Substitutions in a nanobody against a Burkholderia DUF1508 domain-containing protein

Our target is a DUF1508 domain-containing protein from Burkholderia: MDTPRYEIFEEENGRWYWELQAAEGATDGPRGTRATYSPVGFPTREEAELNLHLFDTSPSDRHGRKVLPKATLDDLIRLAADGCPDCVGVEIAPARPQAPDHDGCNWTWVAASDAAAGCVDCVREAVEALRAICNLPDPA

Our starting nanobody, numbered sequentially along the chain: DVQLQESGGGLVQAGGSLRLSCAASGSTSRILEMGWWRQAPGKEREFVARITKSGRARLADSVKGRFTISIDSAENTLALQMNRLKPEDTAVYYCFAYTGYEYWGQGTQVTVSS

Structure prediction before any mutation:
């Protein structure tokens, strides 16, 4: 009962997702352990599993977000776009650092000005999920 | 924080229908998705359905074709339409909301009689 439980599953879009139960069973919910879900879908089960391990072992900041290297976060945004049909051939902007906003998120995403609206909308859904659980390292 | 209030549970005959509702309050602007889990006596908690703010739904294989999940973003109200209910659907149904963390309701009992 003291090891985090996880599950890796494929959704109808052919992409793989993970679900991770927090090892430190948070009491914010009436059921104890809170679950976190992968914010993006992965092309293979193995890639989802690698990301799960990376996420699970990453440090948390004072807002409860996992702290990821910028290159990792940028790769996750590009991976989200790979799952968006309207993004074929579109260059995907990286995460943009910012001072922590009202919710404590220290990065944002601004789509390239020439990106198709369908691509932007699709990627932004994943970006908002990423912003809910991930932050960049603080400047030293 | 998010608070969740379920309603709509009860006793129904096999083959019947039931509609569960879950009202969210508090920091609802942070909600990315909502969904349902269930737990039958003596069994582990089982995923039922979830839906994102944009309307993308996922249902467990055991309920596909029988259950429909929907969300009213203006009311922050989640619904689960359960059709062609079977005795094995008997469980306590828990609403959840996800903001990066799951928040859970108190649960509502659904009992399907044969």
């Amino acid at each position: 009962m003291d090891t985090p439980r996880y599950e890796i599953f494929e959704e109808e879009n052919g992409r793989w997702y993970w679900e991770l139960q927090a090892a430190e069973g948070a009491t914010d919910g009436p059921r104890g352990t809170r679950a976190t879900y992968s914010p993006v879908g992965f092309p293979t089960r193995e890639e989802a599993e690698l990301n799960l391990h990376l996420f699970d072992t990453s440090p948390s900041d004072r807002h409860g977000r996992k702290v990821l290297p910028k290159a990792t976060l940028d790769d996750l945004i590009r991976l989200a776009a790979d799952g968006c049909p309207d993004c074929v051939g579109v260059e995907i902007a990286p995460a943009r650092p910012q001072a922590p906003d009202h919710d404590g998120c220290n990065w944002t995403w601004v789509a390239a000005s020439d990106a198709a609206a369908g691509c932007v909308d699709c990627v932004r859904e994943a970006v908002e999920a990423l912003r809910a659980i991930c932050n960049l390292p603080d400047p030293a | 924080d998010v608070q969740l209030q379920e309603s709509g549970g009860g006793l129904v005959q096999a083959g019947g229908s039931l509609r569960l509702s879950c009202a969210a309050s508090g920091s609802t602007s942070r909600i990315l998705e909502m969904g349902w889990w269930r737990q039958a006596p003596g069994k582990e908690r089982e995923f039922v359905a979830r839906i994102t703010k944009s309307g993308r739904a996922r249902l467990a294989d055991s309920v596909k074709g029988r259950f429909t999940i929907s969300i009213d973003s203006a009311e922050n109200t989640l619904a689960l339409q359960m059709n062609r209910l079977k005795p094995e659907d008997t469980a306590v149904y828990y609403c959840f909301a996800y903001t990066g963390y799951e928040y859970w309701g108190q649960g509502t009992q659904v009992t399907v009689s044969s």

Every structure and change in binding here is predicted by a computer model, not measured in the lab.

1. We first assess R to M at binder position 58, in CDR2, with Y to H at position 98, in CDR3; the variant is predicted to underperform the starting design, our baseline. Neither molecule is placed reliably on the target, so contacts cannot tell us why.

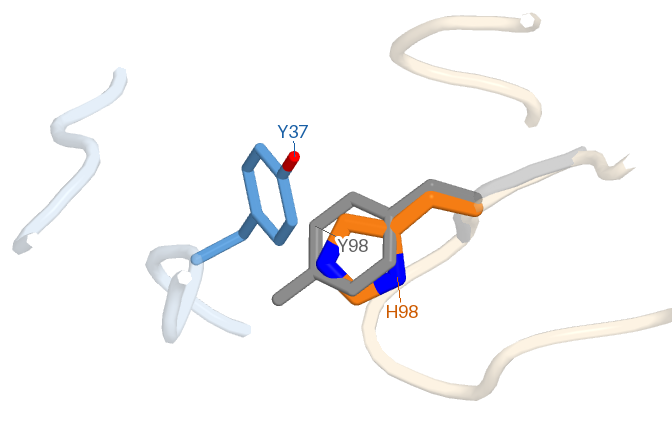
Y to H at position 98, overlaid near target Y37, with the old side chain gray, the new one orange and target residues blue. Throughout, dashed lines are the polar contacts of just the one model drawn; the text goes by what most predictions agree on, which may be fewer bonds.

2. If we introduce R to V at position 30, in CDR1, and Y to F at position 98, binding is expected to weaken. A positive charge and a hydroxyl disappear together, and with the docking still uncertain we cannot blame either.

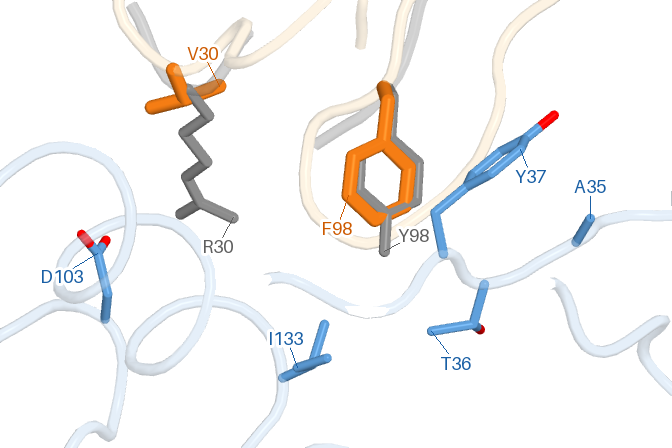
R to V at position 30 and Y to F at position 98, with target A35, T36, Y37, D103 and I133.

3. Introduce F to L at position 96, in CDR3, and what you get is a decline in predicted binding. Leucine stays hydrophobic but gives up the aromatic ring; we have no dependable structure to show what that costs.

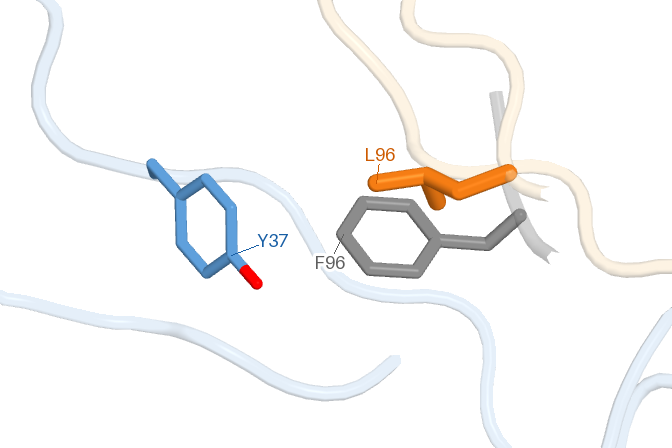
F to L at position 96, with target Y37.

4. According to the structural model, F to I at position 96 decreases binding. Two aliphatic replacements now fall short, suggesting that the ring is useful in this background, although the binder's placement remains unresolved.

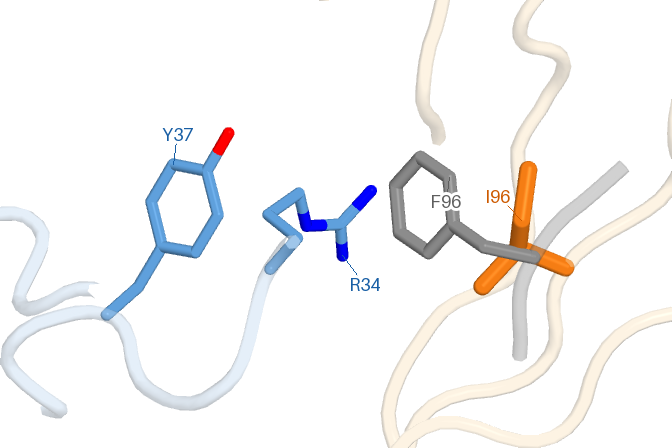
F to I at position 96, with target R34 and Y37.

5. The variant with R to S at position 30 and G to K at position 100, in CDR3, is predicted to perform worse than the baseline. One loop loses a charge while another gains one at the expense of a flexible glycine. No trustworthy contacts explain the result.

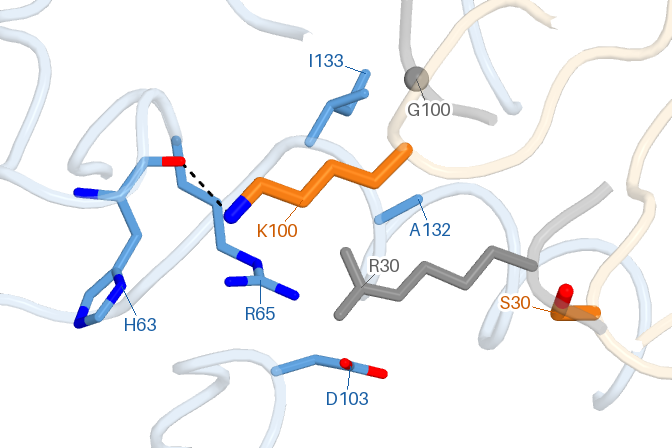
R to S at position 30 and G to K at position 100, with target H63, R65, D103, A132 and I133.

6. We assess R to V at position 50, in CDR2, with Y to H at position 101, in CDR3; the modelled binder underperforms the baseline. Both side chains shrink, but the complex is too uncertain to interpret.

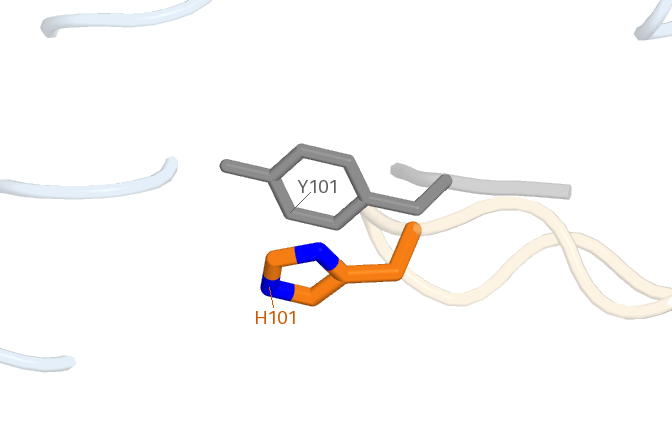
Y to H at position 101, in an overlay with no target residue close enough to draw.

7. If L to R at position 32 and E to D at position 33 enter CDR1, binding is expected to weaken. A hydrophobic residue becomes charged and an acid shortens, again without a credible docking to explain the effect. The starting design remains our baseline.

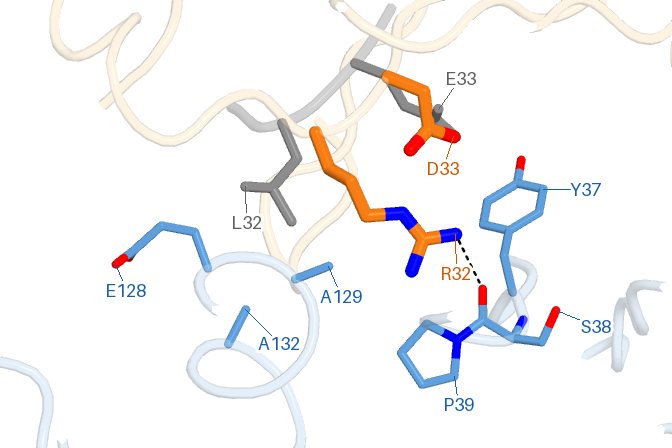
L to R at position 32 and E to D at position 33, with target Y37, S38, P39, E128, A129 and A132.

8. Introduce Y to R at position 103, in CDR3, and you get an improvement in predicted binding. Now we have a complex we can read: the arginine lies against target D28 and forms a salt bridge with it. That charge pairing, unavailable to tyrosine, plausibly helps settle the binder. This becomes the baseline.

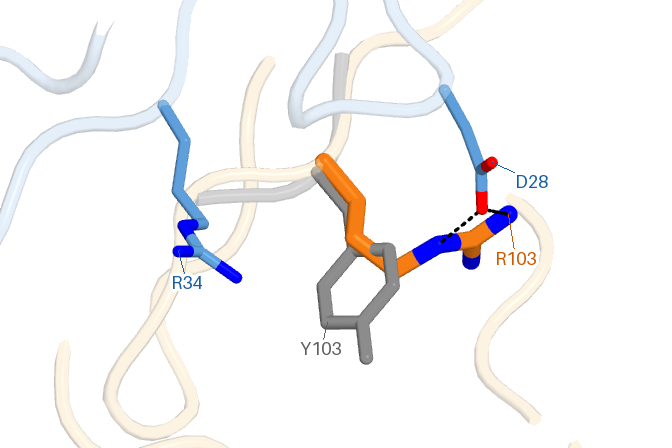
Y to R at position 103, with target D28 and R34.

9. According to the model, F to I at position 96 on this new baseline decreases binding. The phenylalanine rests against target Y37, whereas with isoleucine the binder loses its well-defined placement. The contact between rings may help hold this version together, so we keep F96.

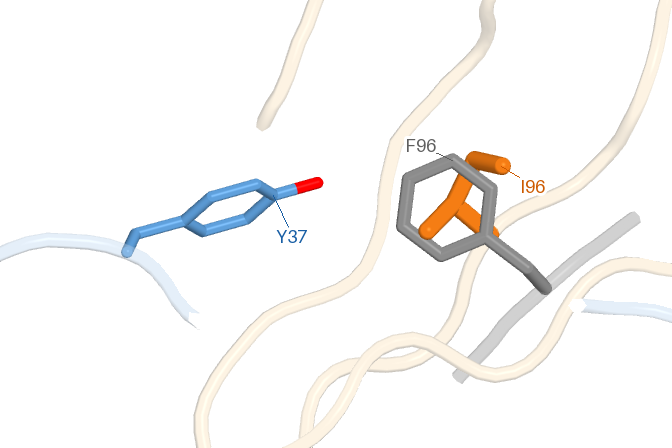
F to I at position 96, with target Y37.

10. The variant with E to F at position 33 is predicted to perform on par with the baseline. Both side chains lean on target Y37, and binder R50 gains a contact with target F9. Exchanging an acid for a ring apparently brings little net benefit here, and the baseline stands.

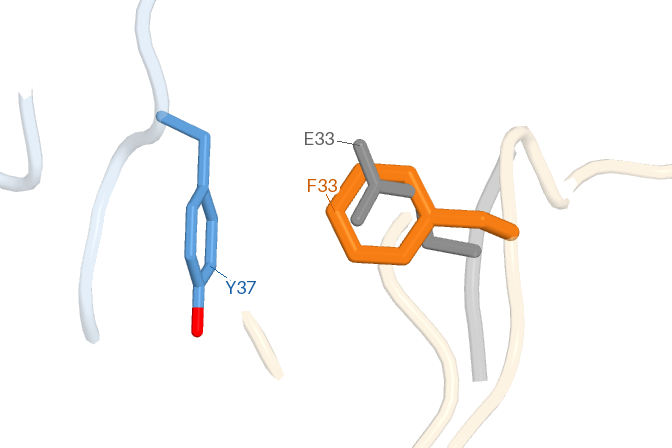
E to F at position 33, with target Y37.

11. We assess Y to D at position 101; the binder is predicted to outperform the baseline. Tyrosine simply sits against target R34, while aspartate forms a salt bridge with it. Complementing that arginine's charge seems worth more than covering it with a ring. We carry D101 forward alongside R103.

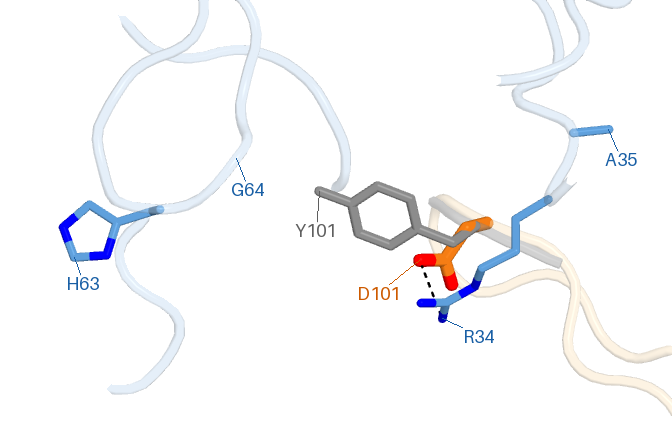
Y to D at position 101, with target R34, A35, H63 and G64.

12. If we introduce S to V at position 54, in CDR2, binding is expected to weaken sharply. Serine makes a hydrogen bond to E125, on a target helix, and the valine variant cannot be placed reliably. A likely reason is that valine removes the hydroxyl and puts a nonpolar branch beside an acid. S54 stays.

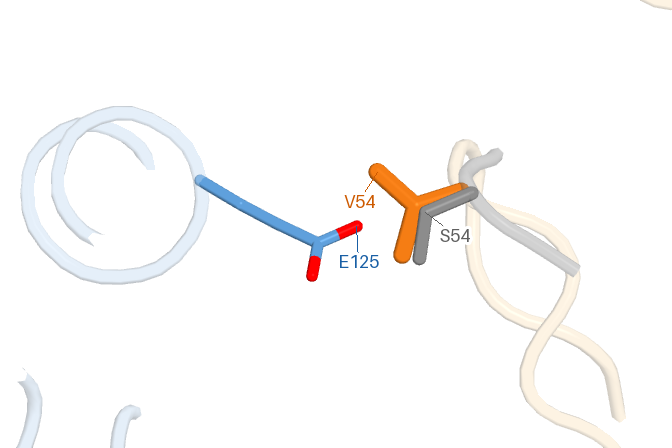
S to V at position 54, overlaid near target E125.

13. Introduce E to F at position 33 with T to R at position 52, in CDR2, and you get better predicted binding. Position 33 keeps its contact with target Y37. Threonine only grazes target E125, but the longer, positive arginine makes a salt bridge with target E11. Elsewhere, binder R45 meets target R31, binder R56 meets target N13, and binder R58 pairs with target E7. Since F33 alone makes little difference on an earlier baseline, R52 seems the likelier contributor, but it is not tested alone. Both join the baseline.

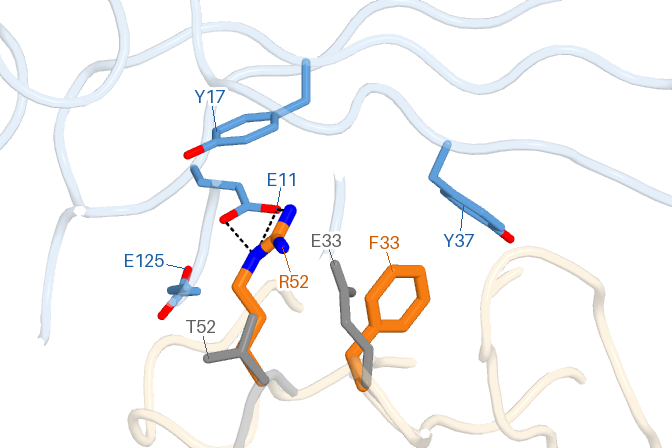
E to F at position 33 and T to R at position 52, with target E11, Y17, Y37 and E125.

14. According to the model, R to A at position 58 with Y to E at position 98 greatly decreases binding. In the baseline, R58 forms a salt bridge with target E7 and lies against target F9. Binder Y98 covers target T36 and Y37 and hydrogen bonds to the latter's backbone. Alanine lacks the reach and charge, glutamate lacks the ring, and the docking becomes uncertain. Either loss could be responsible, and we keep neither substitution.

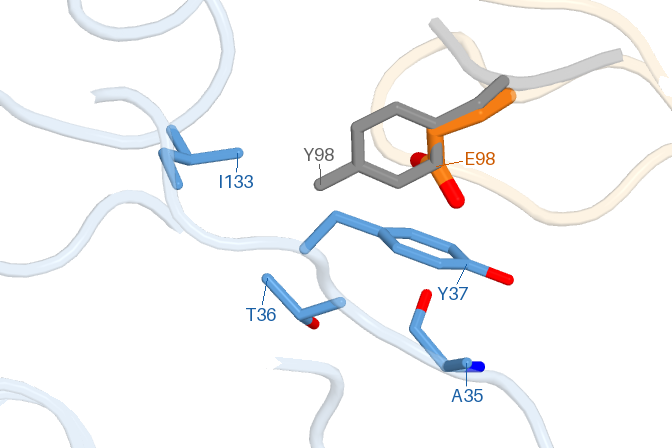
Y to E at position 98, overlaid near target A35, T36, Y37 and I133.

15. The variant with A to K at position 57, in CDR2, and F to I at position 96 is predicted to perform far better than the baseline. Alanine hardly reaches target E12, while K57 makes a backbone hydrogen bond to it, so the lysine's charge need not be the explanation. Position 96 only brushes target Y37, before and after, which may be why isoleucine is tolerated now despite its earlier setbacks. Binder W37, Q39 and R52 gain packing against target E19, R31 and E11, respectively. Meanwhile, target R31 loses its packing with binder R45 and its salt bridge with binder E102, and binder R50 leaves target Y37. With so much shifting, we cannot credit either substitution alone. We keep both.

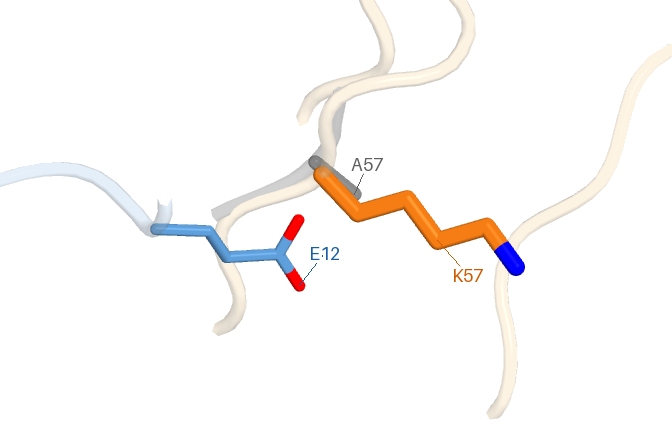
A to K at position 57, with target E12.

That last variant is our best overall, with a confidently modelled interface and far better predicted binding than the start. It carries F33, R52, K57, I96, D101 and R103: DVQLQESGGGLVQAGGSLRLSCAASGSTSRILFMGWWRQAPGKEREFVARIRKSGRKRLADSVKGRFTISIDSAENTLALQMNRLKPEDTAVYYCIAYTGDERWGQGTQVTVSS

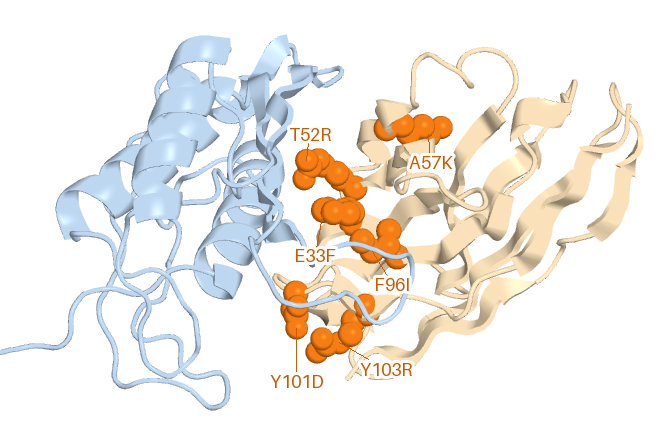
The whole final complex, with the target pale blue, the binder pale orange and side chains that differ from the start as orange spheres.

So what does this target want? The predictions favor long, positive side chains facing its acids, especially from CDR2. Binder R52 pairs with target E11, K53 with target E128, R56 with target E11 and E125, and R58 with target E7. In CDR1, R30 pairs with target D103.

They also favor aromatic or hydrophobic packing: binder Y98 and F33 against target Y37, though glutamate serves about as well at position 33, and binder L32 against target E128 and A129. The framework contributes too, with Q39, R45, Y94 and W104 gathered around target P30, W37 against target E19, and the acidic E44 paired with target R5.

In CDR3, the predictions favor arginine at 103 and aspartate at 101, although the salt bridges they make on arrival are not among the final contacts. They argue against replacing the small, polar S54 with valine, and against stripping R58 and Y98 together. Position 96 depends on context: giving up its ring is unfavorable whenever tried alone, yet isoleucine belongs, alongside K57, to the best predicted design.